Biochemist: The target is a TetR family transcriptional regulator from Cryobacterium. The site mixes hydrophobic helical surface with charged side chains and loops, so how does a nanobody cover the greasy parts while accommodating the polar ones?

The target sequence is: MINGRTDSCVEDTSLITLSVLIQVLPESRVESMATPDIAESRGRGRPPTVSVDAVAEIGLGLFLANGFDETTMTNIASAAGIGRKTLFNYFPNKADIVWNRFNRQLEDLTNALEHAPIDIVSTDAVVAAVLSGLHTHPAVLPIMRAEVTLIQAVPSLQSYAYMQGRPWRDAITRFIADREGLDPDDTLPEVLGHGYWHAMFVGFRKWLHSGQSSPLPYVETALRDYSRALQAAFAHEKTQ

The starting nanobody is: EVQLVESGGGLVQAGGSLRLSCVASGITYGLLFMAWYRQPPGNERDWVATIFNKFADYADSVKGRFTVSRDNAKNTLYLQMNSLEPEDTATYYCWDEIRGIWGQGTLVTVSS

Modelled complex:
Amino acid sequence: MINGRTDSCVEDTSLITLSVLIQVLPESRVESMATPDIAESRGRGRPPTVSVDAVAEIGLGLFLANGFDETTMTNIASAAGIGRKTLFNYFPNKADIVWNRFNRQLEDLTNALEHAPIDIVSTDAVVAAVLSGLHTHPAVLPIMRAEVTLIQAVPSLQSYAYMQGRPWRDAITRFIADREGLDPDDTLPEVLGHGYWHAMFVGFRKWLHSGQSSPLPYVETALRDYSRALQAAFAHEKTQ
Amino acid sequence: EVQLVESGGGLVQAGGSLRLSCVASGITYGLLFMAWYRQPPGNERDWVATIFNKFADYADSVKGRFTVSRDNAKNTLYLQMNSLEPEDTATYYCWDEIRGIWGQGTLVTVSS
């Protein structure tokens, strides 16, 4: 029932408020920590207070049902029960809807890099930080799968992902440069930031095609494969 | 006003099956982002399953035994529970992620 081009797929869109701050925590085996507080429930269907997250989720549903290019900002505003002005305040571009959760993942990556133990090899610290910054609690994997599906299928979203990923790549570039005593403007740290970015997306692509629940083993494998390829290149260069 | 009402709980012997329903009332459109949680006696509420559009995922403890689904024409979320064990004894709640509301719960008791 993934073909969302029927009238039943239109019925899947709804206007609801969603808060990520208290509903999902990234924790692999402690599901109770991701549980929304029952005392914070808004009771029985409060009048619509449309959060940014709820609007994005409605938009994602429409993209899956009707196609990314075929879905307009007017369609999304109508489905979410908000004005077009409000929608554009939330998301200046349609592609921003697919990237709504990325800023929180970037914050977690940055925080993990900042607190990485000084005695860990820099490339191992990067792998650990990337994995810890992914919000892969099982409760959110269905929406993450929707996001990756769209990015993989839509060329303009792939271009947008690269552009939006610059702060992520810069964080890794600067971390490695500092740890290795390099200038972050040098080619090598920049190559490493780009390399880990693309390795992560290879991991997500392999995960999506696997049908397996967790992306973490696939992303980890891709990141570590890049690290090993890099170490082999450095070893060769030293012998030259 | 939107409400979620669970039903289908009850007493069942280990190895048995139950199908829970969560009906959304006071709503004119479908369910997009829904979850099931459960609260075992004397314990905190645990995540069981989530569905977003066509995608679903499950807690490790129920994977392969439980299936979440929905019928948007009826505004109903389902949880099919097979091969039930005493450890599955809990009050089961549906949660609407987009609307931020809980149902009132339905009790499932699995006897050995």

Structural biologist: Every structure and outcome here is computed, with nothing measured at the bench. Numbering runs sequentially along each chain, without an antibody scheme. Initially, the binder's CDR2 lies against the helices bearing target L64 and P142, CDR1 and CDR3 reach target I58, and the framework meets the loop around target T35.

Biochemist: Is binding weaker or stronger with L to R at position 31?

Structural biologist: Much weaker, by prediction. Binder L31, in CDR1, has no consistent target contact, and the arginine variant cannot be placed reliably. The contacts don't explain the loss, and the starting design remains the baseline.

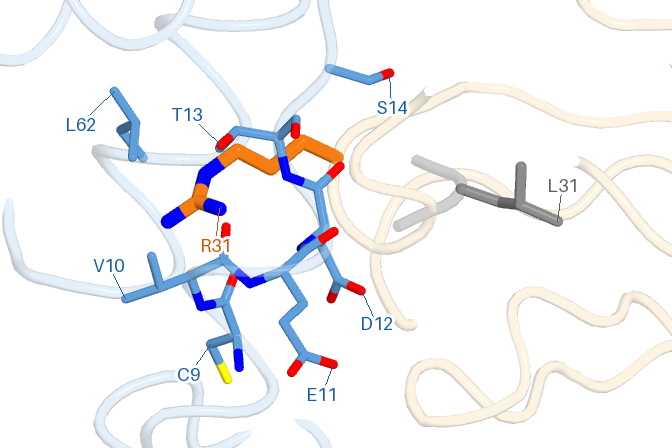
L to R at position 31, overlaid on the earlier pose near target V10, E11 and D12, with the old side chain gray, the new one orange and target residues blue. Throughout, dashed lines are the polar contacts of just the one model drawn; the text goes by what most predictions agree on, which may be fewer bonds.

Biochemist: Does binding get worse or better with F to E at position 55?

Structural biologist: Far worse, the prediction says. Binder F55, in CDR2, rests against target P142, R145 and A146. Glutamate might seem a partner for that arginine, but no dependable pose emerges. I infer that this patch prefers a broad nonpolar face to a charge that is costly to bury.

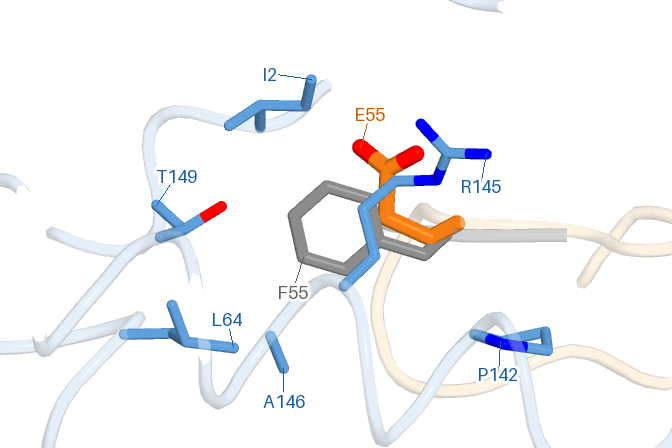
F to E at position 55, overlaid on the earlier pose beside target P142, R145 and A146.

Biochemist: Does G to D at position 30 reduce binding?

Structural biologist: Yes, it reduces predicted binding. This CDR1 glycine has no stable partner on the target, and with aspartate the binder's placement is uncertain. The loop may need glycine's backbone freedom, but the contacts offer no explanation.

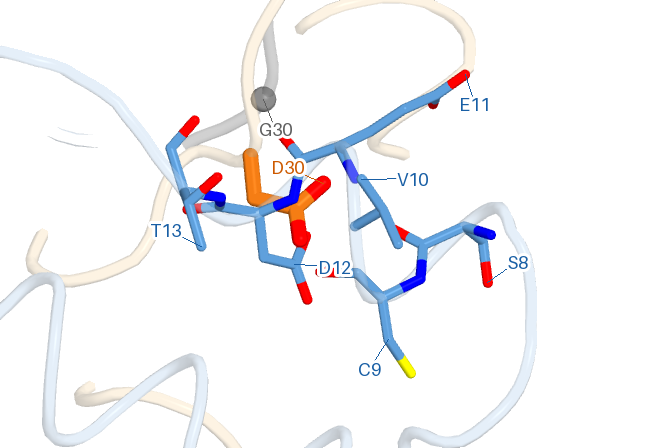
G to D at position 30, overlaid on the earlier pose near target residues S8 through T13.

Biochemist: How would you rate I to F at position 98 for affinity: positive, negative or null?

Structural biologist: Strongly negative, as modelled. Binder I98, in CDR3, touches target E57 and I58 and shares a backbone hydrogen bond with target T17. Phenylalanine leaves no convincing arrangement, perhaps because its rigid ring is too bulky there.

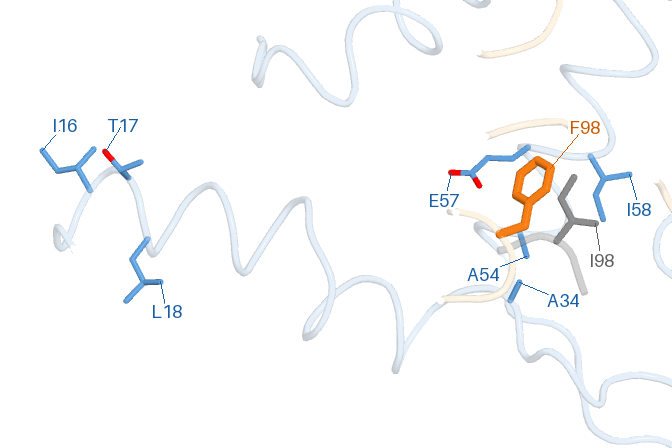
I to F at position 98, with target T17, E57 and I58.

Biochemist: Is N to F at position 53 good or bad for binding?

Structural biologist: Very good, by prediction. In CDR2, asparagine touches target L64, whereas phenylalanine covers both L64 and A65. A ring plausibly suits that nonpolar surface better than an amide. The pose also moves, and binder D57 gains a salt bridge to target R145. This variant becomes the baseline.

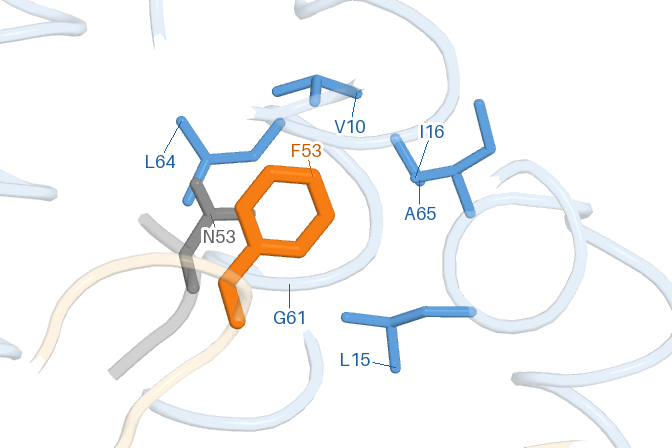
N to F at position 53, with target G61, L64 and A65.

Biochemist: Weaker or stronger with G to T at position 100?

Structural biologist: Neither, as computed. The CDR3 glycine only grazes target S41, while threonine meets target Q23 in a shifted pose. Binder F55 gains target L64, binder Y37 loses target T35, and binder D57 trades its salt bridge for a hydrogen bond to target S213. These changes may cancel, and the baseline keeps glycine.

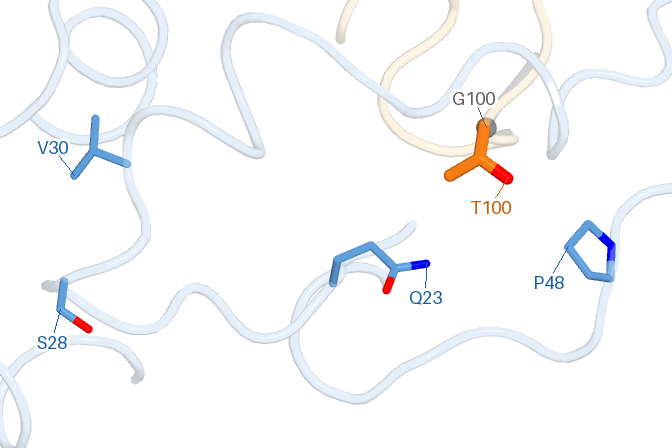
G to T at position 100, with target Q23, S28 and V30.

Biochemist: Does binding get worse or better with I to L at position 98?

Structural biologist: Most likely neither, going by the prediction. In the baseline, isoleucine touches target I58, and leucine adds target A54 and E57. As the binder shifts, its F55 reaches target L64, but its Y37 and W102 lose target T35 and S41, respectively. A similarly sized aliphatic side chain seems tolerated, though the swap isn't kept.

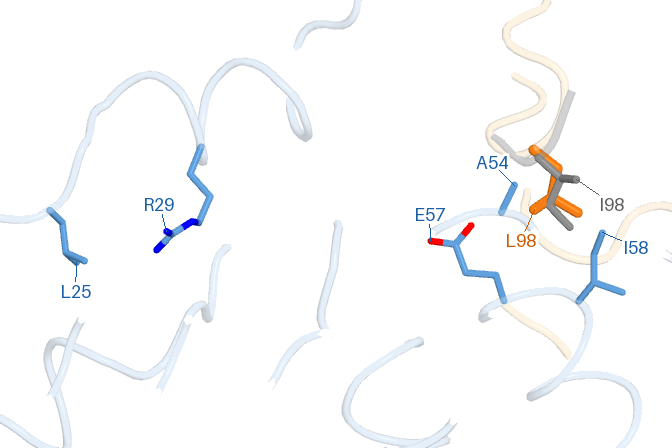
I to L at position 98, with target A54, E57 and I58.

Biochemist: Does D to E at position 57 of the binder reduce binding?

Structural biologist: No, predicted binding increases. The CDR2 aspartate lies against target L141 and P142 and pairs with R145. Glutamate gives up that salt bridge but adds target P138 and a hydrogen bond to target S213, so its extra methylene may provide useful reach. The pose adjusts, costing binder Y37 its contact with target T35, and binder W102 its contact with target I38 and hydrogen bond to S41. The swap joins the baseline.

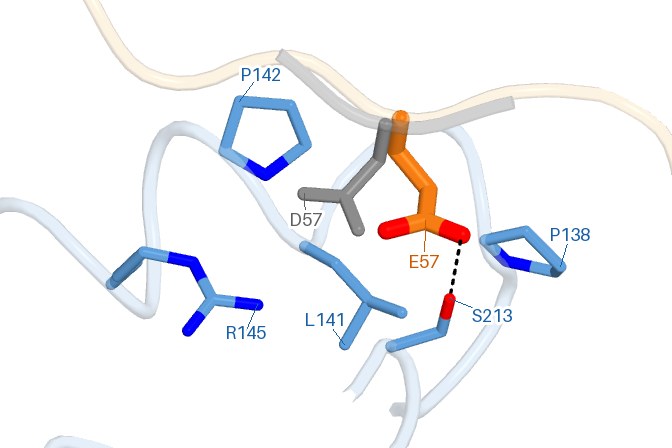
D to E at position 57, with target P138, L141, P142, R145 and S213.

Biochemist: Is F to L at position 53 positive, negative or null for affinity?

Structural biologist: Sharply negative, in the prediction. Phenylalanine covers target L64 and A65, while leucine sits on G61 and L64. The shifted binder gains a contact from its Y29 to target A79 and a salt bridge from its E57 to target R145, apparently without compensating. Hydrophobicity alone seems insufficient, and the ring's shape or reach probably matters.

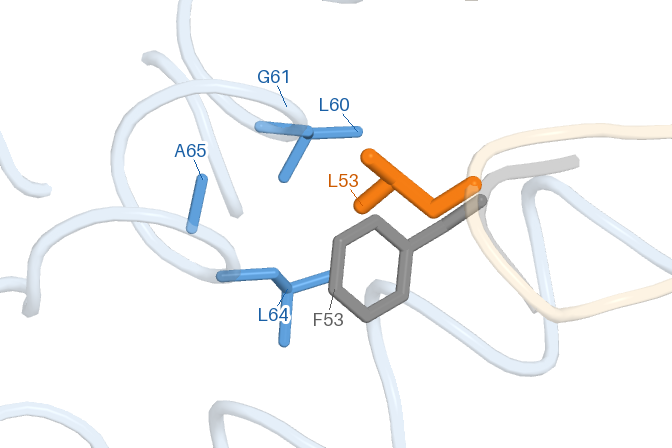
F to L at position 53, with target G61, L64 and A65.

Biochemist: Good or bad for binding: F to L at position 33?

Structural biologist: Bad, as modelled. This CDR1 phenylalanine leans on target E57, and leucine adds target M33 and I143. The pose changes, bringing binder F55 to target L64 and binder E57 to target R145, but pulling binder L32 off target G61. The ring may support a better overall seating, though the contacts alone don't explain the decline.

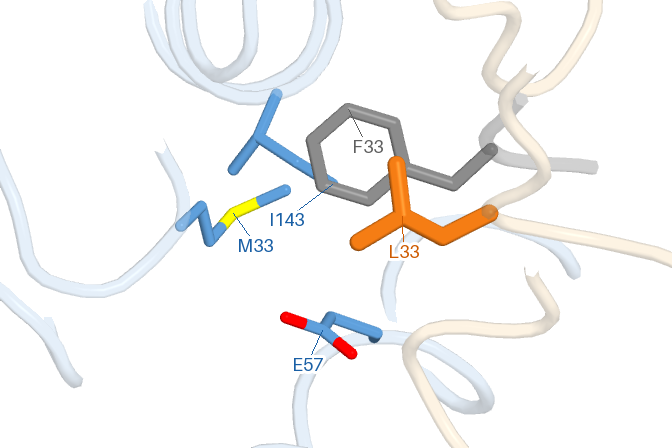
F to L at position 33, with target M33, E57 and I143.

Biochemist: Is the binder weaker or stronger with G to R at position 100?

Structural biologist: Stronger, by prediction. Glycine has no lasting contact in this baseline, whereas arginine forms a salt bridge with target E40. With the accompanying shift, binder Y37 and R45 meet target T35, the latter also through a backbone hydrogen bond. Either the charge or the reseating could help. Arginine is carried forward.

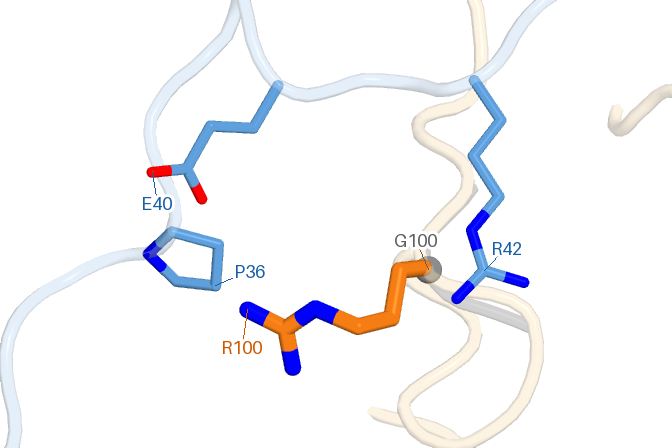
G to R at position 100, with target P36, E40 and R42.

Biochemist: Does binding get worse or better with R to K at position 100?

Structural biologist: Neither, as far as the prediction shows. Lysine loses the bridge to target E40 and finds no regular partner, so that particular pairing seems dispensable. Positive charge in the neighborhood may be enough, which would fit neutral threonine's earlier lack of benefit. The baseline retains arginine.

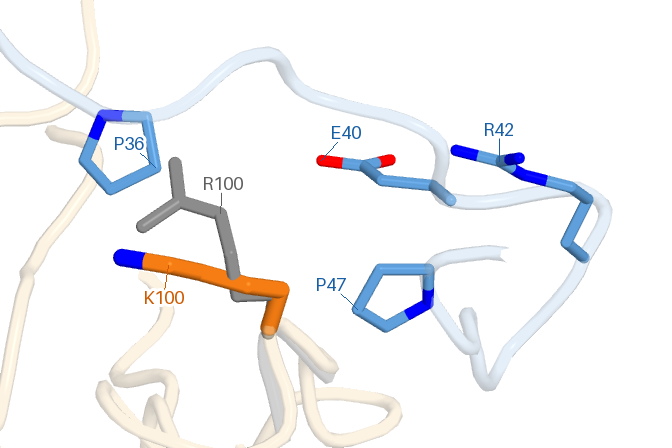
R to K at position 100, with target P36, E40 and R42.

Biochemist: Does E to P at position 57 of the binder reduce binding?

Structural biologist: Yes, predicted binding falls steeply. Glutamate touches target P138, L141 and P142 and hydrogen-bonds to S213. Proline keeps only P142, in an altered pose. It lacks the reach and carboxylate, and may also distort the binder's backbone.

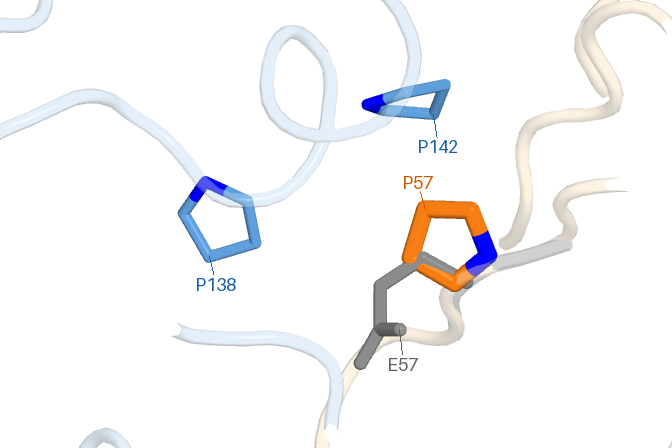
E to P at position 57, with the old binder overlaid on the new pose beside target P138 and P142.

Biochemist: How does F to Y at position 52 rate for affinity: positive, negative or null?

Structural biologist: Heavily negative, as computed. Binder F52, in CDR2, nestles among target E57, L60, P142, I143 and A146. The tyrosine variant has no trustworthy placement. Presumably this mostly nonpolar pocket lacks room or a well-placed partner for the hydroxyl.

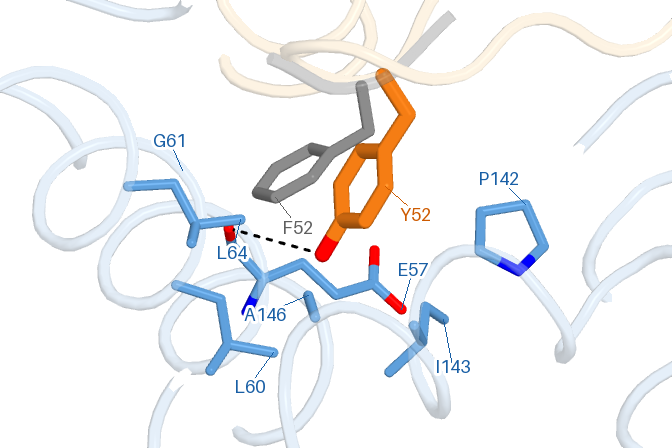
F to Y at position 52, with target E57, L60, P142, I143 and A146.

Biochemist: Which design comes out best overall?

Structural biologist: The one combining N to F at position 53, D to E at position 57 and G to R at position 100. Its interface is confidently modelled, and its predicted binding is far better than the starting design's.

Its sequence is: EVQLVESGGGLVQAGGSLRLSCVASGITYGLLFMAWYRQPPGNERDWVATIFFKFAEYADSVKGRFTVSRDNAKNTLYLQMNSLEPEDTATYYCWDEIRRIWGQGTLVTVSS

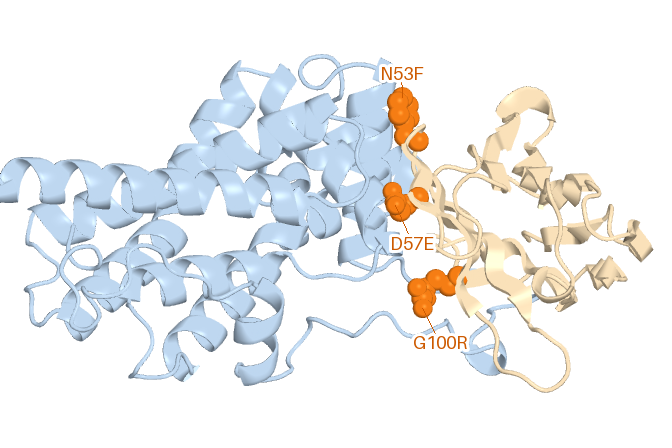
The whole final complex, with the target pale blue, the binder pale orange and the side chains that differ from the start as orange spheres.

Biochemist: So what does this target want from a binder?

Structural biologist: The predictions favor phenylalanines at binder positions 52, 53 and 55, covering the helical surface around target L60, L64, P142 and A146, with another at position 33. They favor glutamate at binder position 57, reaching target S213, isoleucine or leucine at 98, and arginine or lysine at 100. The binder's framework completes the modelled interface, with Y37, R45 and W102 around target T35 and W47 near target P138, though no variant tests those positions.

The predictions argue against leucine at binder positions 33 or 53, a hydroxyl on the ring at 52, glutamate at 55, proline at 57 and phenylalanine at 98. They also disfavor aspartate at 30 and arginine at 31, even though the original residues there make no consistent contact with the target.